The binder covers a largely helical surface in the C-terminal part of the target, a repressor protein. Methionine, leucine and aromatic side chains line this surface, with charged and polar residues among them.

Target sequence: MTILDRIRSLANDRKVTLAELERNLNFSNGSLRKWETSTPSGDKIEKIADYFNVSVDYLLGRTKNPYTSNDDLMNTQELETLIMFRKETEDMSDDEKERFNKALFSMMKNARALAKDDSFWK

The starting design is a 66-residue minibinder, two helices joined by a loop: NRKKRLKRLEELLKKYFHEIIKAIKKRMKEAEKLSEETRKRILKKLQKLVKDFKEAAKIVEEELDQ

Structures and outcomes alike are computed: a prediction, not an experiment, decides each comparison. Each variant is made from the best design so far and compared with it. Residues numbered up to 66 below are the binder's, and all higher numbers are the target's.

The first variant tries Leu13Tyr + Tyr16Phe; predicted binding drops sharply. In the first helix, Leu13 rests against target Phe85, while Tyr16 reaches Thr81, Phe85, Leu104, Met107 and Met108. The variant cannot be placed reliably on the target. Crowding by the larger ring at 13 is plausible, but cannot be separated from loss of the hydroxyl at 16.

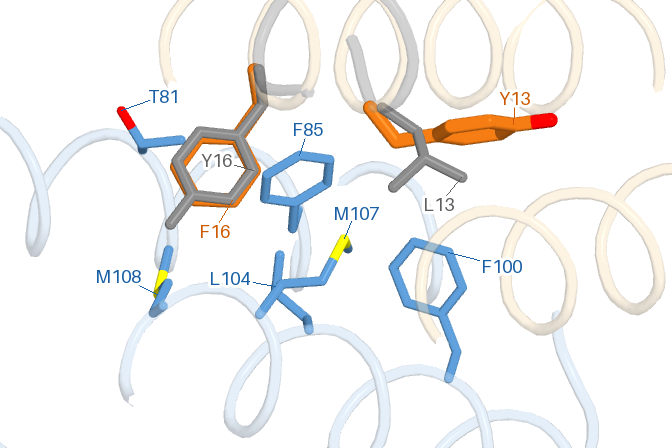
Leu13Tyr + Tyr16Phe near target Phe85, Leu104, Met107 and Met108, with old side chains gray, new ones orange and target residues blue. Dashes in these pictures mark polar contacts in a single prediction; only those that persist from model to model count as bonds in the text.

With Leu9Thr + Ile24Glu, the binder is predicted to grip the target far worse. Leu9 lies against target Phe85, Glu88, Thr89 and Phe100, and Ile24 against Leu114. No dependable complex emerges. Both substitutions bring polar groups to hydrophobic contacts, where shedding water is probably costly, and either could be responsible.

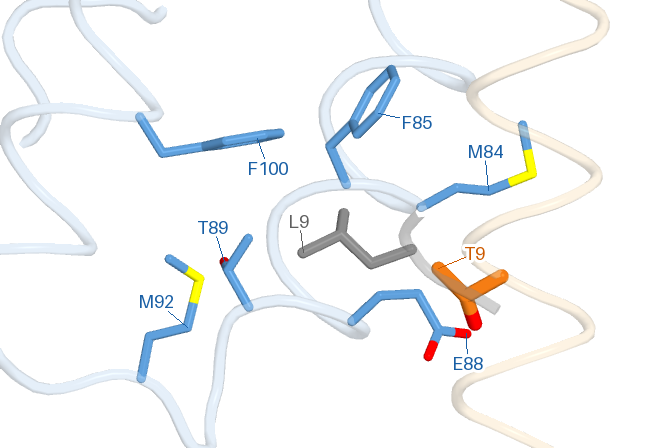
Leu9Thr, overlaid on the earlier design's pose, beside target Phe85, Glu88, Thr89 and Phe100.

Thr38Asn + Ile42Val greatly strengthens predicted binding. Early in the second helix, Asn38 keeps threonine's contact with target Phe120 and adds hydrogen bonds to the backbone of Ser119 and Lys122. Val42 stays against Phe120 and Trp121 but loses Leu114, as does Leu46. Elsewhere, Ser35 bonds backbone to backbone with Lys122, Arg27 bonds to the Leu114 backbone, and Phe17 meets Met107. Better anchoring of the target's tail may explain the gain, though neither substitution is isolated. Both are carried forward.

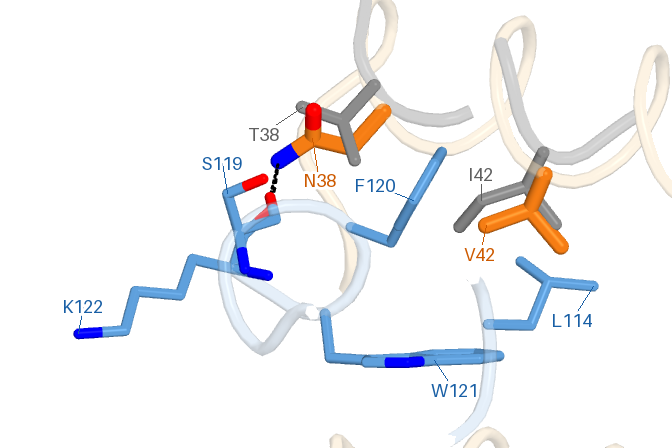
Thr38Asn + Ile42Val beside target Leu114, Ser119, Phe120, Trp121 and Lys122.

Next comes Phe53Tyr; modelled binding holds about steady. Either ring at this second-helix position contacts target Met107, and the added hydroxyl finds no partner on the target. Phe53 stays.

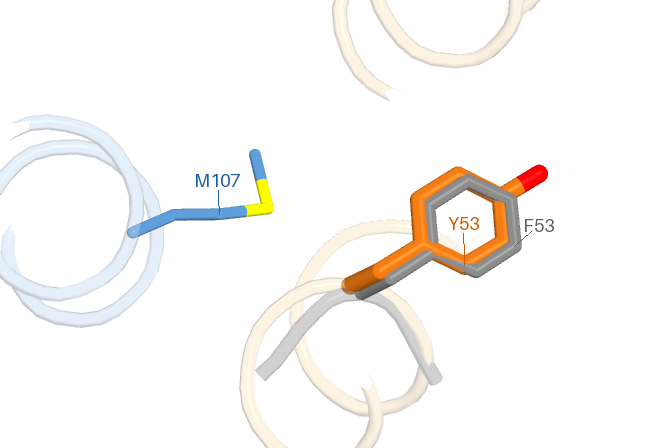
Phe53Tyr beside target Met107.

With Leu13Ile + Phe53Met, the computed grip is far worse. In the best design so far, Leu13 touches target Phe85 and Met107, and Phe53 also touches Met107. The variant's placement is uncertain. Both replacements remain hydrophobic, which suggests that shape matters at one or both positions.

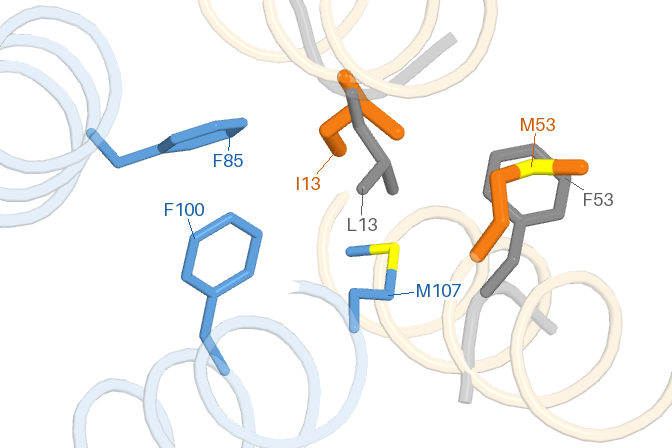
Leu13Ile + Phe53Met near target Phe85, Phe100 and Met107.

Arg8Tyr + Arg27Phe severely weakens predicted binding. Near opposite ends of the first helix, Arg8 forms a salt bridge with target Glu88 and Arg27 with Asp118. Arg27 also hydrogen-bonds to the backbone of Leu114 and Ala115 and leans on Trp121. Uncharged rings cannot replace those salt bridges, a likely reason that no trustworthy arrangement is found.

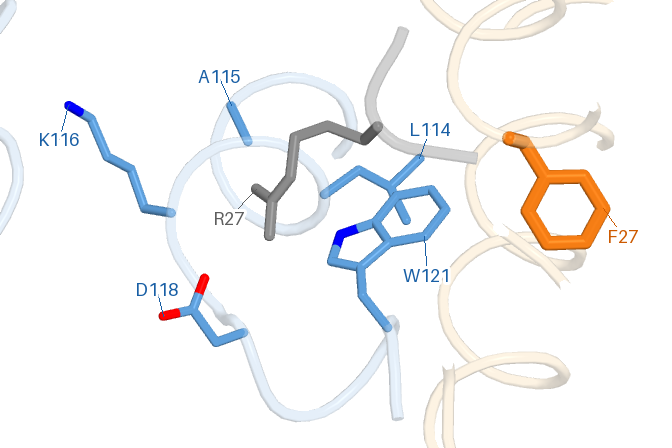
Arg27Phe, overlaid on the earlier pose, near target Leu114, Ala115, Asp118 and Trp121.

Glu63Ala is tried alone; binding rises, according to the model. Near the end of the second helix, Glu63 contacts target Met92 and Glu96, bringing like charges close together. Alanine only grazes those residues, so relief of repulsion is the likely benefit. Leu9 gains contact with Met92, while Arg27 loses its bond to Leu114 and Asp52 its contact with Ala103. Ala63 is carried forward.

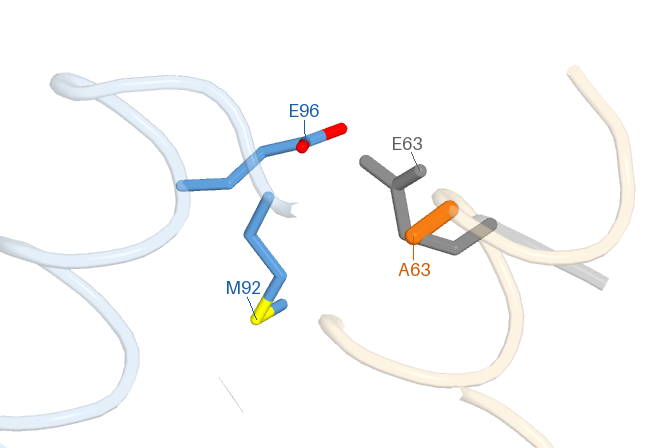
Glu63Ala beside target Met92 and Glu96.

With Leu9Ala + Leu12Met + Tyr16Leu + Leu49Ile, the binder is expected to grip better. Ala9 gives up target Met92 and Phe100 and only brushes Phe85, Glu88 and Thr89. Met12 keeps Met84 and Phe85 and adds Glu88. Leu16 retains Met107 and Met108 but loses Thr81, Phe85 and Leu104, while Ile49, on the second helix, keeps Asn110 and Ala111 but loses Met107.

Other contacts shift too: Arg2 replaces Arg5 in lying against target Asp91, Leu6 meets Met92, and Ile20 meets Met107 as Leu13 and Phe17 draw away from it. Smaller side chains may let the helices settle differently, but the contacts do not clearly explain the gain. All four substitutions are carried forward as a group.

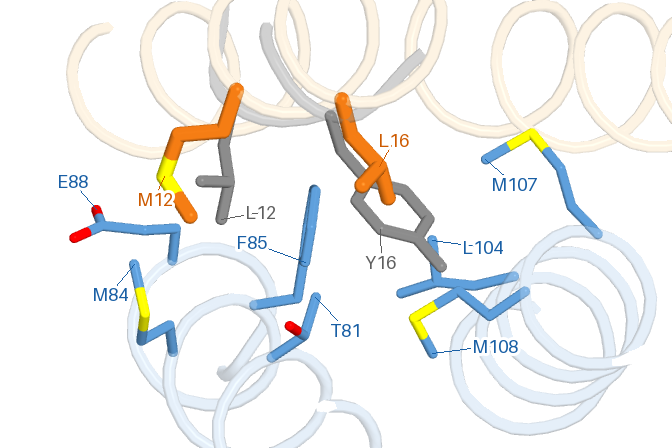
Tyr16Leu and Leu12Met near target Met84, Phe85, Glu88, Met107 and Met108.

Leu34Met + Asp52Asn greatly weakens modelled binding. Leu34, in the loop, touches target Trp121. Asp52, midway along the second helix, sits against Ser106 and Met107, hydrogen-bonding to the former and to the backbone of the latter. The variant has no reliable placement, and this pair alone cannot show which site is sensitive.

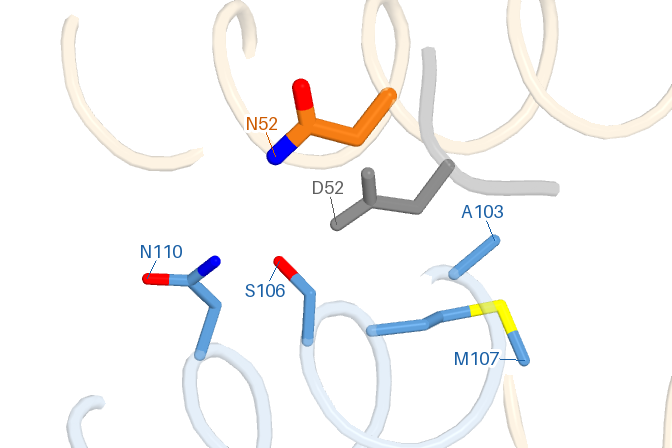
Asp52Asn, overlaid on the earlier pose, near target Ala103, Ser106, Met107 and Asn110.

The next variant tries Arg27Gly + Asp52Asn; predicted binding falls steeply. Glycine removes the side chain that engages target Ala115, Asp118 and Trp121, and may loosen the first helix. Again the complex is uncertain. Asp52Asn is shared with the previous variant, which casts suspicion on it without isolating it.

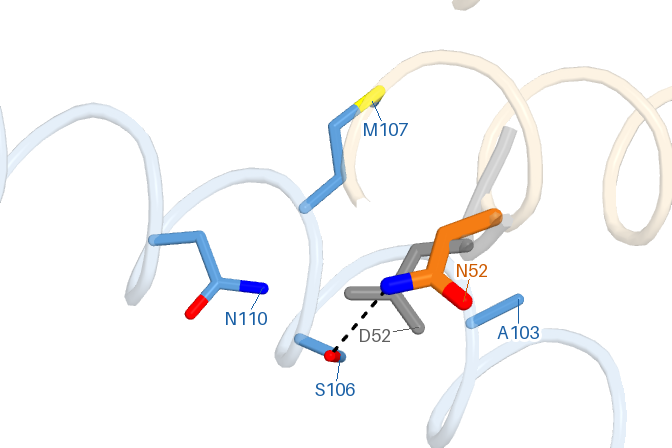
Asp52Asn beside target Ala103, Ser106, Met107 and Asn110.

With Ala31His, the predicted grip is about the same. At the end of the first helix, histidine touches target Trp121 as alanine does. Arg41 gains a hydrogen bond to Ser119 and Val42 a contact with Leu114, yet these bring no clear benefit. Ala31 stays.

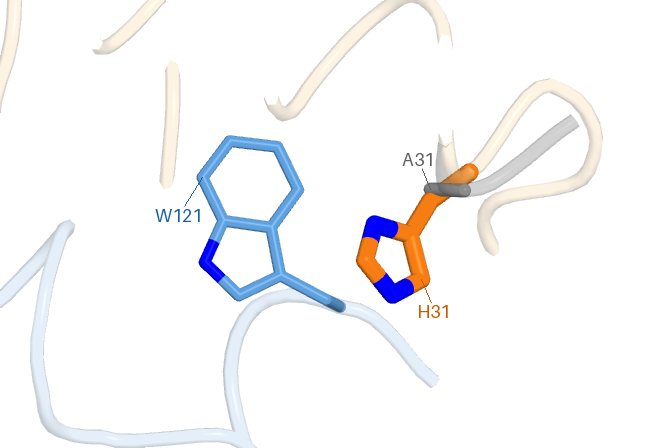
Ala31His beside target Trp121, with the old binder overlaid on the new pose.

Met12Tyr + Leu13Ala + Phe17Leu + Arg41Asp sharply weakens computed binding. Met12 and Leu13 both contact target Phe85, Phe17 skims Met107, and Arg41 lies against Phe120. The new contacts cannot be read with confidence. Reshaping the cover over Phe85 could be costly, as could an acid near the target's tail.

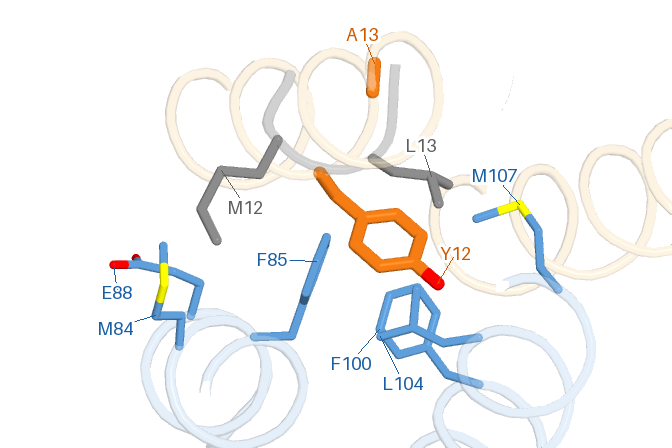
Met12Tyr and Leu13Ala, overlaid on the earlier pose, near target Met84, Phe85, Glu88 and Met107.

Asp52Asn is now tried alone; modelled binding drops sharply. The arrangement with hydrogen bonds to target Ser106 and the Met107 backbone gives way to an uncertain one. Asparagine is nearly the same size but trades a charged carboxylate for a neutral amide, so the charge or its hydrogen-bonding pattern appears to matter. This substitution could account for both earlier losses that include it, though that does not show Leu34Met or Arg27Gly to be harmless.

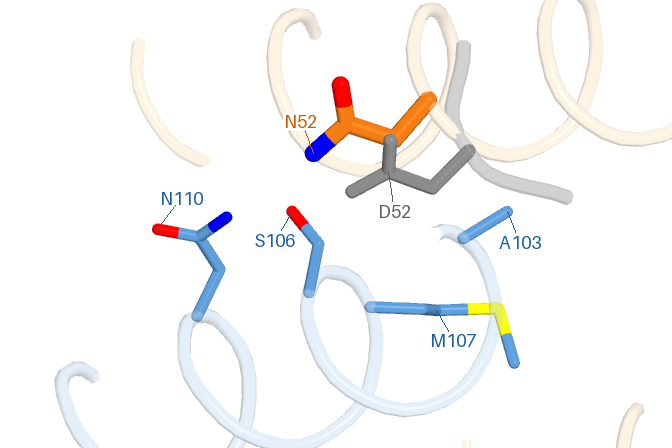
Asp52Asn, laid onto the earlier pose, with target Ala103, Ser106, Met107 and Asn110.

With Arg27Tyr + Glu55Arg + Ile59Gly + Val60Ile, the expected grip is far worse. Arg27 and Glu55 form salt bridges with target Asp118 and Arg99, respectively. Ile59 nestles among Met92, Glu96, Arg99 and Phe100, and Val60 touches Phe100. No convincing complex results. Lost salt bridges, a positive charge facing Arg99 and a glycine within the second helix are all plausible causes.

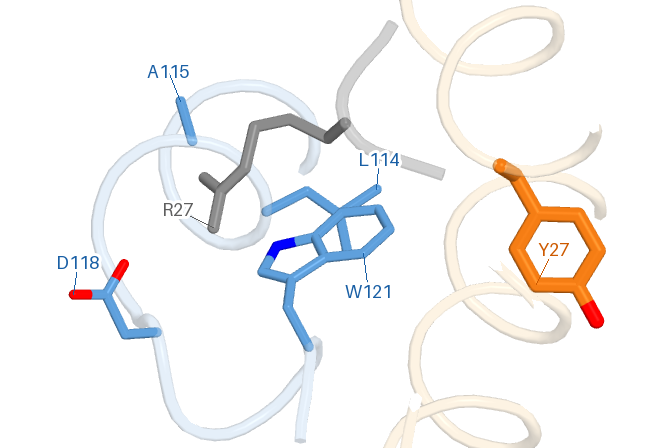
Arg27Tyr, overlaid on the earlier pose, near target Leu114, Ala115, Asp118 and Trp121.

Leu34Trp + Lys45Trp + Ala63Gln + Gln66Asn weakens predicted binding. Trp34 keeps target Trp121 and adds Lys122. Trp45 keeps lysine's neighbours and adds Ala113, but loses the hydrogen bond to Asn110. Gln63 still touches Met92 and gains a hydrogen bond to Glu96, whereas the shorter terminal Asn66 loses its own and Ile59 parts from Glu96. The added contacts apparently fail to offset the costs, and none of these substitutions is kept.

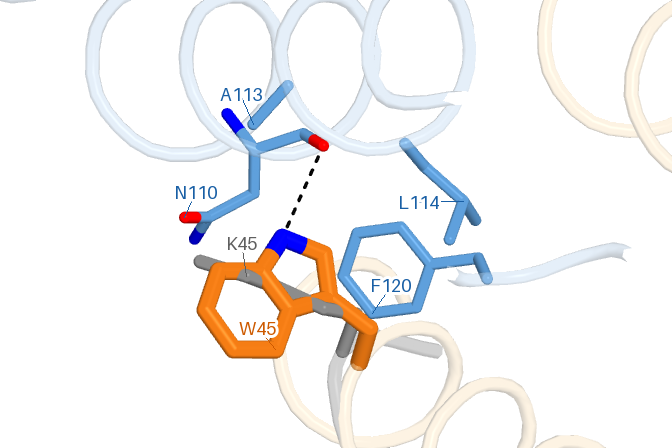
Lys45Trp beside target Asn110, Ala113, Leu114 and Phe120.

Next is Val42Asn + Lys45Arg + Ile49Met + Ile59Glu; computed binding falls steeply. All lie along the second helix: Val42 meets target Phe120 and Trp121, Lys45 and Ile49 meet Asn110, and Ile59 reaches Phe100 and Glu96. The variant cannot be positioned reliably. Polar asparagine beside the aromatic rings and glutamate near Glu96 are reasonable suspects.

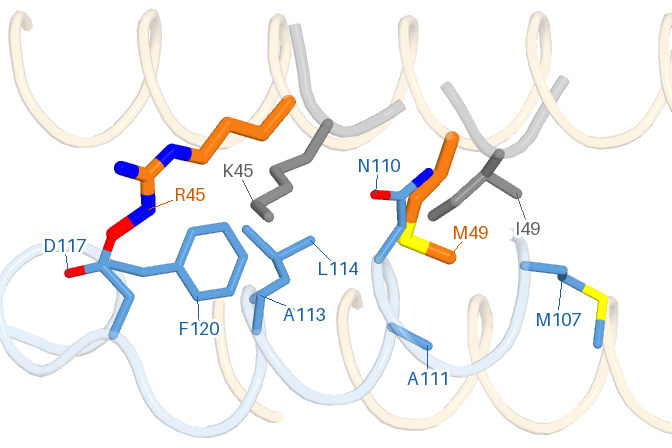
Lys45Arg and Ile49Met near target Asn110, Ala111, Leu114 and Phe120.

With Lys45Val, the binder is modelled to grip about as well. Valine preserves the contacts with target Asn110, Leu114 and Phe120 but cannot hydrogen-bond to Asn110. That bond therefore seems dispensable, and its loss alone is unlikely to explain the result for the variant containing Lys45Trp. Lys45 stays.

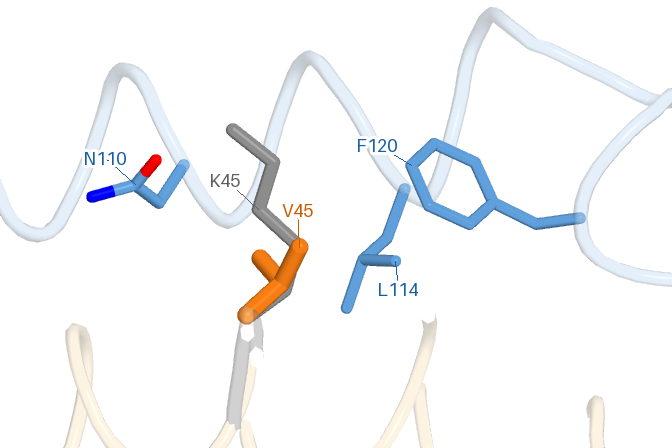
Lys45Val near target Asn110, Leu114 and Phe120, with the old binder overlaid on the new pose.

Asp52Tyr greatly weakens predicted binding. A bulky neutral ring replaces the short carboxylate bonded to target Ser106 and the Met107 backbone, and no dependable complex remains. Crowding may contribute, but since the similarly sized asparagine also fares badly, losing the carboxylate is the simpler inference. Asp52 stays.

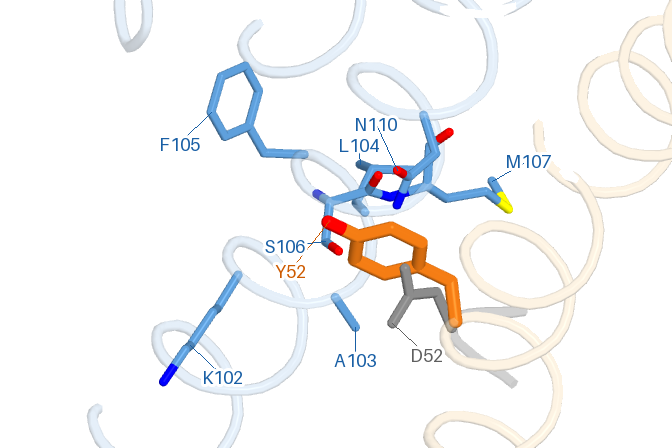
Asp52Tyr, overlaid on the earlier pose, near target Ala103, Ser106, Met107 and Asn110.

The best design overall carries Leu9Ala + Leu12Met + Tyr16Leu + Thr38Asn + Ile42Val + Leu49Ile + Glu63Ala. It is predicted to bind far better than the start, and its interface is modelled with confidence.

Final sequence: NRKKRLKRAEEMLKKLFHEIIKAIKKRMKEAEKLSEENRKRVLKKLQKIVKDFKEAAKIVEEALDQ

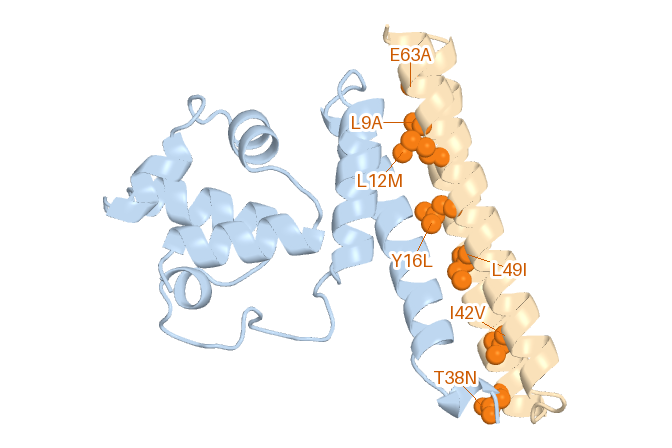
The final complex, with the target pale blue, the binder pale orange and side chains that differ from the start as orange spheres.

The predictions favor a hydrophobic face across both binder helices, held by well-placed polar groups. The clearest preference is aspartate at 52, facing target Ser106 and Met107, where asparagine or tyrosine alone causes a large predicted loss. At 63, beside target Glu96, alanine is favored over glutamate. At the target's tail, the favored pair is Asn38, which bonds to the backbone, and Val42, which lies against Phe120 and Trp121.

Evidence from grouped substitutions is less specific. It favors Ala9, Met12, Leu16 and Ile49 together, showing that larger side chains are not always preferred. It also supports keeping leucine at 13 against target Phe85, isoleucine at 24 against Leu114, isoleucine at 59 against Phe100, and the charge pairs that binder Arg8, Arg27 and Glu55 make with target Glu88, Asp118 and Arg99. Histidine at 31, valine at 45 and tyrosine at 53 are each tolerated without a clear gain. Above all, the predictions argue against replacing Asp52 or placing an acid beside target Glu96, and more tentatively against trading salt bridges for aromatic rings or putting polar side chains into the hydrophobic contacts.